User: How does an antibody grip a surface where acidic side chains surround an exposed hydrophobic stretch of helix? The target is a carrier domain-containing protein from Gammaproteobacteria.

Target sequence: MSNETKLMEIIAEILEVDIGELTFNTELNEDLWDSLAVVTFISEVDSNFEKIISPAEVSAAKTVADLLSLVK

Starting Fv: VH: EVQLVQSGAEVKKPGASVKVSCKASGYTFTSYAMHWVRQAPGQGLEWIGGILIRYGLTIYRRKFQGRVTMTADTSTSTVYMELSSLRSEDTAVYYCARLYGYYFDYWGQGTLVTVSS VL: DVQVTQSPSSLSASVGDRVTITCRSSQSRSKSRRRRSFSWYLHKPGKAPQLLIYEASTRASGVPDRFSGSGSGTDFTLTISSLQPEDFATYYCMQSYLVLTTFGQGTKVEIK

Predicted structure:
């Protein structure tokens, strides 16, 4: 399974949506992308990938594509 | 060999604070989150919260939000848990536990905190 | 909030008995079972908890073959096929869902 697919699954779980509803352009509004969502994403990335990511950049992300680019 | 060594037992009065330490060795300290779990007399295990050590980010169970603070010192490979406004029901053995993926693979020996008048 | 309920709360058994402990998670808003992780721990007074089973069915290193785990979805089972003297302890299941961790209330296994 690709890193992109794993990340999409993680994002879908955090947003509590079906993965088929996510696109790269899906927007992360402030009500959904709150501090708990941000910490959860960082924790999942840390557990599933050996990549260091910036909490400030995760918090500032506007779209799913933004999140994907942070993990590469 | 992974080891988690906690500070010694504490006796506190109601209203005080306690700070328990957990020193880690045998692995890359920043690569794993550290969590805290307690057991009060006659009760089961209760999750308190955890810290993502690499980032200094914390997650607390709602029950403890506002009374607990978790910190880490990477220079000494030590995690701290501070619990404030102590009450008698906070009497418990407090454990640190290393999170590997989604489960706790190594645990500290426990620290008894007694809160009494 | 997710609740995790163990059954029974306690049991009495003899050395050599087959012991079965169940763990049930309340259903949350999320129905995905892929993101839930279940593990089992053994805890004796004065000792740290010890990991027995992770990912529902995988034995931790050094855990004897008599311990097995099974289950899926919201229902999970720990089985001790032939109880030994060192197995008298309290057993906890734990569910991890994303960053949230919940222990069951425990099952005390006592000598009959």
């Amino acid at each position: 399974m690709s890193n992109e697919t794993k990340l999409m699954e993680i994002i879908a779980e955090i947003l509590e949506v079906d993965i088929g509803e996510l696109t790269f352009n899906t927007e992360l509004n402030e009500d959904l992308w709150d501090s708990l969502a941000v910490v959860t994403f960082i924790s999942e990335v840390d557990s599933n990938f050996e990549k260091i990511i910036s909490p400030a950049e995760v918090s500032a992300a506007k779209t799913v594509a933004d999140l994907l680019s942070l993990v590469k | 060999e992974v080891q988690l060594v906690q500070s010694g037992a504490e006796v506190k009065k109601p209203g005080a604070s306690v700070k328990v330490s957990c020193k880690a060795s045998g692995y890359t300290f920043t690569s794993y989150a550290m969590h805290w779990v307690r057991q009060a007399p006659g009760q089961g295990l209760e999750w308190i919260g955890g810290i993502l050590i690499r980032y200094g980010l914390t997650i607390y169970r709602r029950k403890f939000q506002g009374r607990v603070t978790m910190t880490a010192d990477t220079s000494t490979s030590t995690v701290y848990m501070e619990l404030s406004s102590l009450r008698s029901e906070d009497t418990a053995v407090y454990y640190c536990a290393r999170l590997y993926g989604y489960y706790f693979d190594y645990w500290g020996q426990g620290t008894l905190v007694t809160v009494s008048s | 909030d997710v609740q995790v309920t163990q059954s029974p709360s306690s049991l009495s058994a003899s050395v050599g008995d087959r012991v079965t402990i169940t763990c049930r998670s309340s259903q949350s808003r999320s129905k995905s079972r892929r993101r839930r992780s279940f593990s089992w721990y053994l805890h004796k007074p004065g000792k740290a908890p010890q990991l027995l089973i992770y990912e529902a069915s995988t034995r931790a290193s050094g855990v004897p073959d008599r311990f097995s785990g099974s289950g899926s979805g919201t229902d999970f089972t720990l089985t001790i096929s032939s109880l030994q003297p060192e197995d008298f302890a309290t057993y906890y299941c734990m569910q991890s869902y994303l960053v949230l961790t919940t222990f069951g209330q425990g099952t005390k296994v006592e000598i009959k």

Reply: It has to cover nonpolar surface while compensating any charged groups it takes out of water. All structures and outcomes here are computed rather than measured, so they may be mistaken. Numbering is sequential along each chain; binder residues carry VH or VL, and unlabelled residues are the target's.

User: What does VH p.Leu52Asp/p.Thr58Val do?

Reply: Predicted affinity is far lower, so the starting Fv remains the parent sequence, the best design so far. VH Leu52 rests against Ser43 in the parent, and VH Thr58 grazes Val39. The variant cannot be placed reliably. Burying a carboxylate near an acidic surface may be costly, but neither mutation is tested alone.

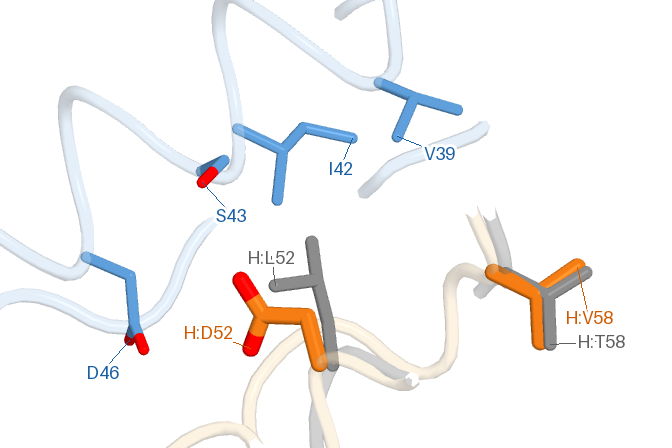
VH p.Leu52Asp/p.Thr58Val is overlaid on the parent pose, with old side chains gray, new ones orange, and target Val39, Ile42, Ser43 and Asp46 blue. The close-ups each come from a single predicted structure, whose polar contacts are dashed; the text counts only contacts that most of the models share.

User: And VH p.Arg54Asn/VL p.Arg29His?

Reply: This design is far less likely to bind, by the model, and is dropped. In the parent, VH Arg54 forms a salt bridge with Asp46 and lies against Ile52, while VL Arg29 pairs with Glu16. No dependable pose emerges for the variant, plausibly because shorter, largely neutral side chains cannot replace those charge pairs.

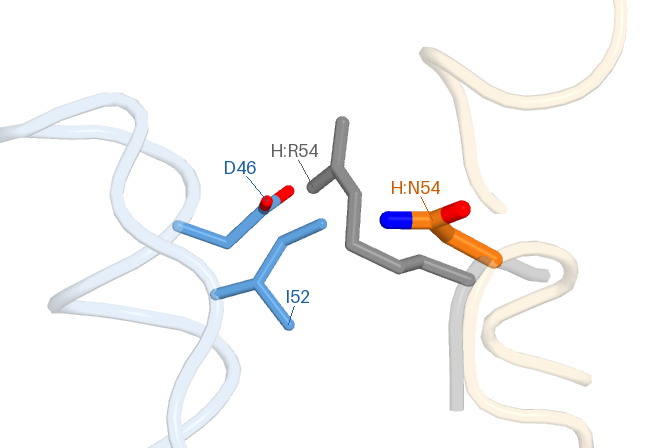
VH p.Arg54Asn is shown with target Asp46 and Ile52.

User: What about VL p.Arg35His?

Reply: Predicted affinity is about the same, and the parent sequence stays. VL Arg35 forms salt bridges with Glu9 and Glu13 and touches Ile10, whereas histidine makes no lasting contact. However, VL Arg33 picks up Glu13 and Glu44, suggesting that neighbours in this arginine-rich loop can cover for each other.

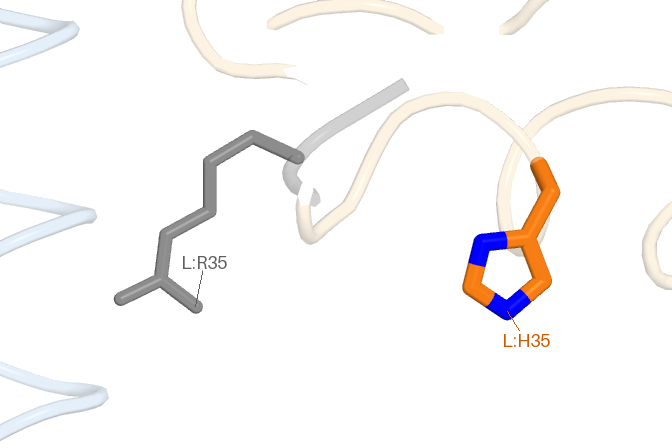
VL p.Arg35His is shown with the old binder overlaid on the new pose.

User: How does VL p.Arg36Leu/p.Leu98Arg fare?

Reply: It is predicted to bind better and becomes the parent sequence. VL Leu98 sits against Glu13, Thr40 and Glu44. Arginine keeps the Thr40 contact, adds a hydrogen bond to it through its own backbone, and forms salt bridges with Glu16 and Asp34. VL position 36 has no stable contact before or after. Some interactions elsewhere go, including the VL Arg35 bridge to Glu13. A cation plausibly suits these acidic surroundings better than leucine, although the gain belongs to the pair.

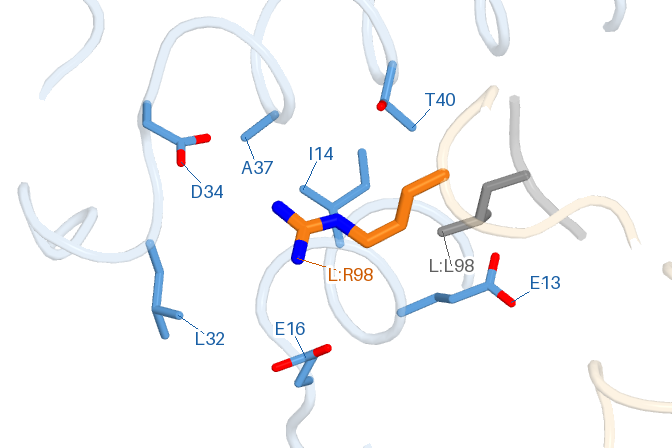
VL p.Leu98Arg is shown among target residues including Glu13, Glu16, Asp34 and Thr40.

User: What happens with VH p.Ala33Gln/p.Leu57Met?

Reply: Predicted affinity is higher, and both mutations carry forward. VH Ala33 makes no persistent contact, while glutamine hydrogen-bonds to Ser43. VH Leu57 touches Ile42, while methionine spreads across Val39, Ile42 and Pro55, perhaps because its flexible chain moulds to that hydrophobic patch. VH Leu52 also gains Val39, and VL Arg29 pairs with Asp18. Each mutation's share is unresolved.

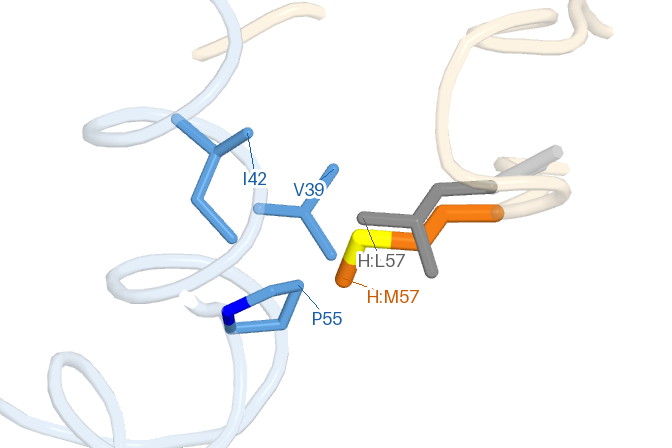
VH p.Leu57Met is shown with target Val39, Ile42 and Pro55.

User: And VH p.Gln33Asn?

Reply: It is expected to hurt, so glutamine stays. The shorter amide still hydrogen-bonds to Ser43, and VL Arg98 gains contact with Ile14. The contacts do not explain the decline.

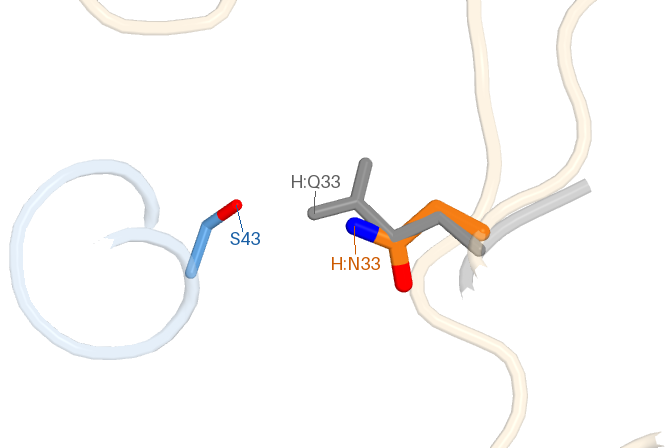
VH p.Gln33Asn is shown beside target Ser43.

User: What does VL p.Ser32Gly/p.Arg33Gly do?

Reply: The design underperforms in silico and is set aside. In the parent sequence, VL Ser32 has no regular partner, but VL Arg33 lies along Glu9 and Glu13 and forms salt bridges with Glu13 and Glu44. VL Gly32 only skims the surface, and VL Gly33 holds nothing. The pose moves, and VL Arg29 loses Asp18. Lost charge pairing and a floppier loop could both contribute.

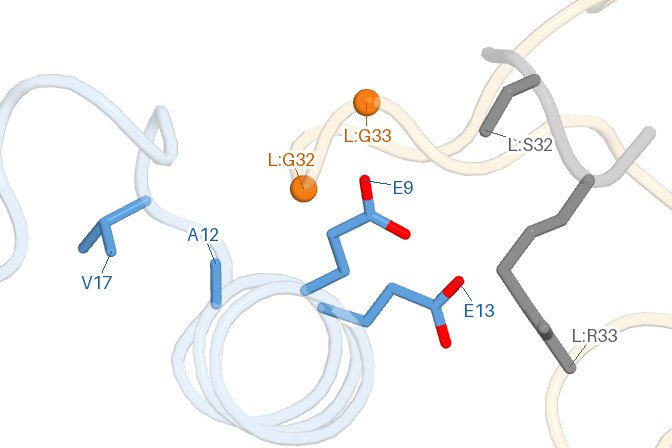
VL p.Ser32Gly/p.Arg33Gly is shown near target Glu9, Ala12, Glu13 and Val17, with the old binder overlaid on the new pose.

User: How about VH p.Gln33Ile/p.Tyr102Asp?

Reply: It is predicted to bind far worse, and neither mutation is kept. Isoleucine cannot make the side-chain hydrogen bond that VH Gln33 offers Ser43. VH Tyr102 leans on Glu44 and hydrogen-bonds to it and Asn48, while aspartate finds no stable partner. A short acid facing Glu44 is probably repelled, though the design does not separate these losses.

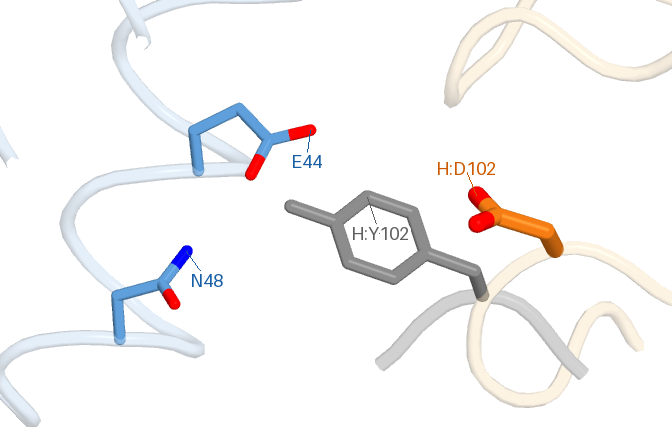
VH p.Tyr102Asp is shown with target Glu44 and Asn48.

User: And VH p.Arg54Ile/VL p.Arg33His?

Reply: Predicted affinity is much lower, leaving the parent sequence in place. VH Ile54 gives up the Asp46 salt bridge and merely brushes Ile52. VL His33 loses the bridges to Glu13 and Glu44 and just reaches Ile19. The binder settles differently, with new contacts at Ser47 and Val17 that apparently cannot offset removing charge pairs from both chains.

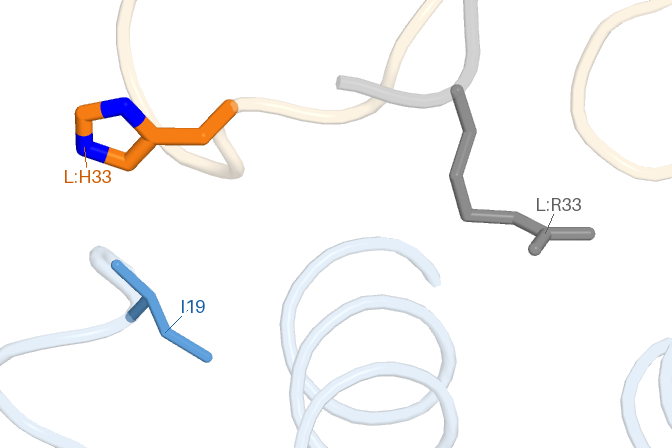
VL p.Arg33His is shown near target Ile19, with the old binder overlaid on the new pose.

User: What about VH p.Gln33Arg?

Reply: By the model, this design is less likely to bind, so it is not adopted. Arginine retains the hydrogen bond to Ser43 and presses against that residue, but VH Leu52 loses Val39. The larger side chain may disturb nearby packing. As with asparagine, bonding to Ser43 is not enough to match glutamine.

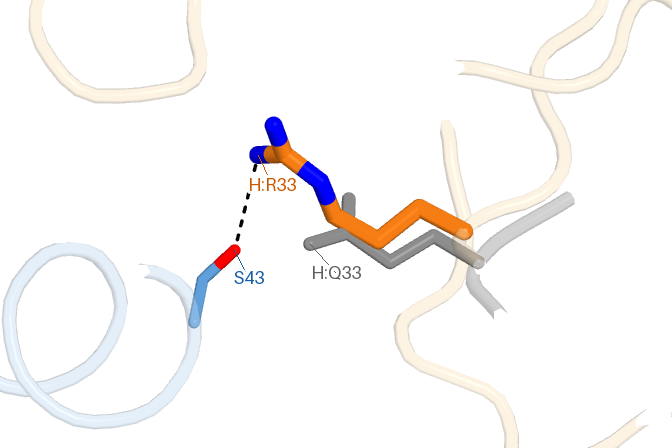
VH p.Gln33Arg is shown beside target Ser43.

User: What does VH p.Gly101Lys do?

Reply: It is expected to help and joins the parent sequence. Glycine and lysine both only graze Ser47, so local contacts do not explain the gain. Elsewhere, VL Ser30 and VL Tyr97 settle against Glu13, and VL Arg98 against Ile14. Added positive charge near an acidic target, or a less flexible loop, might be responsible.

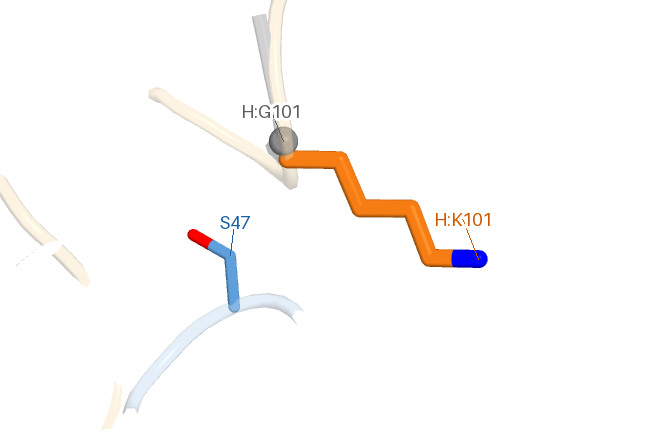
VH p.Gly101Lys is shown beside target Ser47.

User: How does VL p.Arg98Leu/p.Val99Met compare?

Reply: It underperforms the parent sequence in silico and is discarded. VL Arg98 pairs with Glu16 and makes hydrogen bonds to the Ile14 backbone and Thr40. Leucine touches Glu13, Ile14, Thr40 and Glu44 without those bonds. VL Met99 extends valine's Thr40 contact to Val39 and Ser43, but the pose changes and VL Arg29 loses Glu16 and Asp18. Broader packing seems a poor trade for these polar interactions.

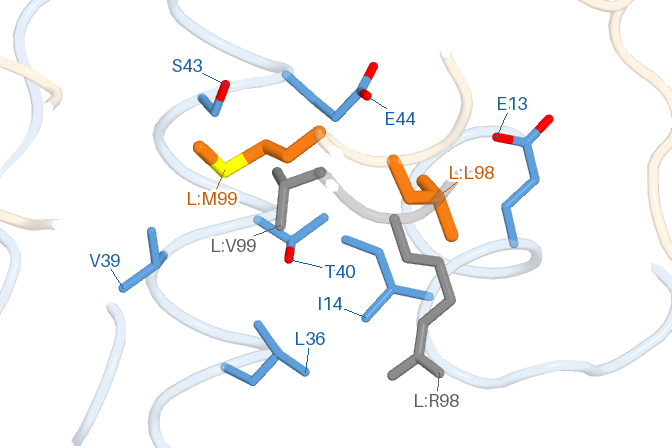
VL p.Arg98Leu/p.Val99Met is shown among target residues including Glu13, Ile14, Val39, Thr40 and Ser43.

User: And VH p.Met57Val/VL p.Val99Asn?

Reply: This pair is predicted to bind much worse and is not carried forward. VH Val57 retains Val39 but loses methionine's contacts with Ile42 and Pro55. VL Asn99 stays against Thr40 and adds a hydrogen bond to Ser43 as the binder repositions. Poorer coverage of the hydrophobic patch and the cost of burying an amide are both possible causes.

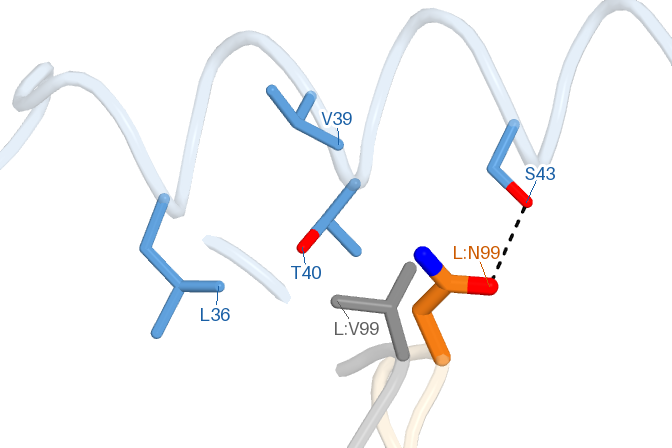
VL p.Val99Asn is shown with target Leu36, Val39, Thr40 and Ser43.

User: What happens with VH p.Gln33Glu/VL p.Arg29Pro?

Reply: Predicted affinity is far lower, so the parent sequence stands. VH Glu33 preserves the Ser43 hydrogen bond but brings negative charge toward an acidic surface. VL Arg29 bonds to the Glu16 backbone and pairs with Asp18, whereas proline holds neither and may distort the loop. Either mutation could account for the decline.

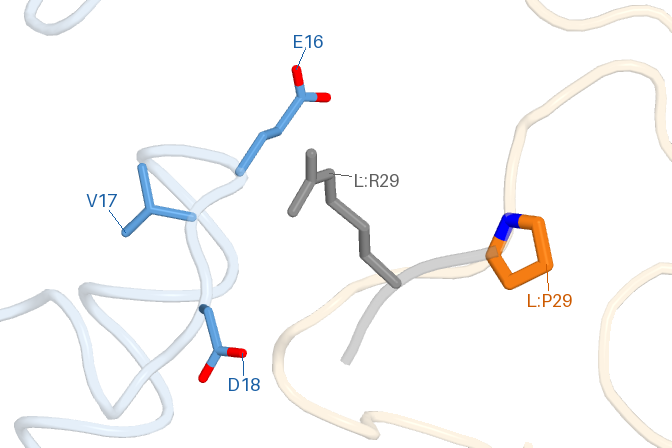
VL p.Arg29Pro is shown with target Glu16, Val17 and Asp18.

User: What about VL p.Val99Phe?

Reply: The mutation is expected to hurt, and valine is retained. Phenylalanine exchanges valine's Thr40 contact for Val39 and Ser43, while VH Leu52 moves from Val39 to Ile42. Methionine and asparagine here also reach Ser43 in designs that underperform, so a compact nonpolar side chain may fit best, though only phenylalanine is tested alone.

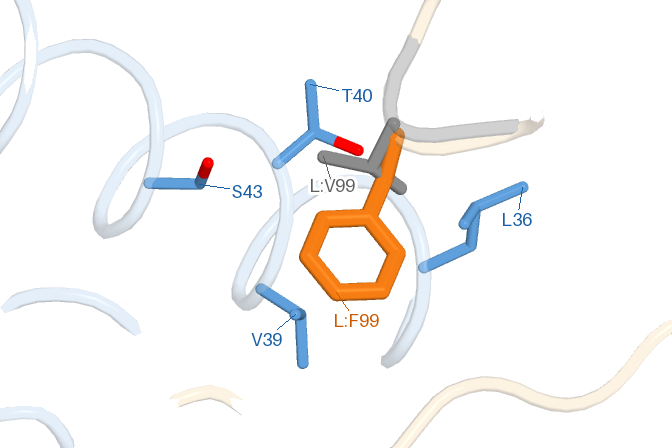
VL p.Val99Phe is shown with target Leu36, Val39, Thr40 and Ser43.

User: And VL p.Arg29Phe/p.Arg98Leu?

Reply: The model makes it less likely to bind, and the parent sequence is unchanged. VL Phe29 loses arginine's hold on Glu16 and Asp18. VL Leu98 rests on Glu13, Ile14 and Thr40 without the Glu16 salt bridge. In the altered pose, VL Arg33 also releases Glu13. Hydrophobic side chains appear to be poor substitutes along this acidic edge.

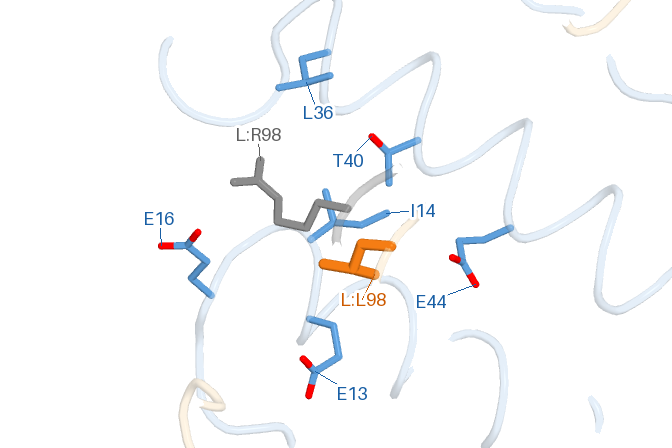
VL p.Arg98Leu is shown among target residues including Glu13, Ile14, Glu16 and Thr40.

User: Which design comes out best overall?

Reply: The one combining VH p.Ala33Gln/p.Leu57Met/p.Gly101Lys with VL p.Arg36Leu/p.Leu98Arg. It is predicted to bind far better than the starting Fv, with a confidently modelled interface.

Final sequence: VH: EVQLVQSGAEVKKPGASVKVSCKASGYTFTSYQMHWVRQAPGQGLEWIGGILIRYGMTIYRRKFQGRVTMTADTSTSTVYMELSSLRSEDTAVYYCARLYKYYFDYWGQGTLVTVSS VL: DVQVTQSPSSLSASVGDRVTITCRSSQSRSKSRRRLSFSWYLHKPGKAPQLLIYEASTRASGVPDRFSGSGSGTDFTLTISSLQPEDFATYYCMQSYRVLTTFGQGTKVEIK

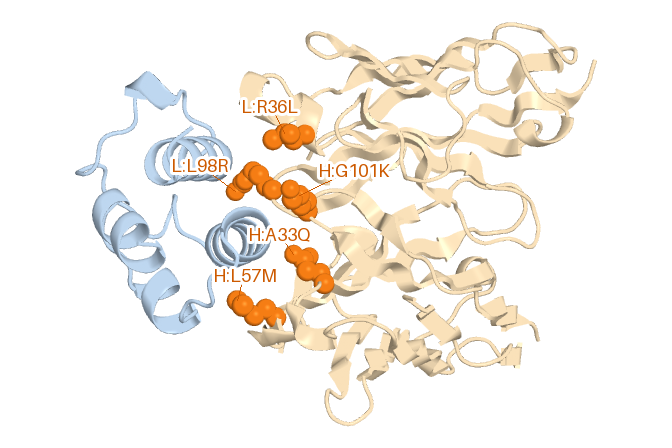
The whole final complex is shown with the target pale blue, the binder pale orange, and side chains that differ from the start as orange spheres.

User: What does this target want from a binder?

Reply: The predictions favor a hydrophobic centre bordered by long, positively charged side chains. VH Leu52, VH Tyr55, VH Met57 and VH Ile59 together cover Val39, Ile42 and Pro55, while compact VL Val99 meets Thr40. Around them, VH Arg54 pairs with Asp46, VL Arg29 with Asp18, VL Arg33 with Glu13 and Glu44, and VL Arg98 with Glu16. VH Tyr102 supplies hydrogen bonds to Glu44 and Asn48. Much of this evidence comes from paired mutations, so individual contributions are uncertain. Single mutations do favor glutamine over asparagine or arginine at VH position 33, facing Ser43, and lysine over glycine at VH position 101.

The predictions argue against introducing acids at the interface, removing paired arginines unless a neighbour can take over, shortening VH Met57, or enlarging VL Val99. They favor positive charge where it complements the target's acidic residues and leaves the central packing intact.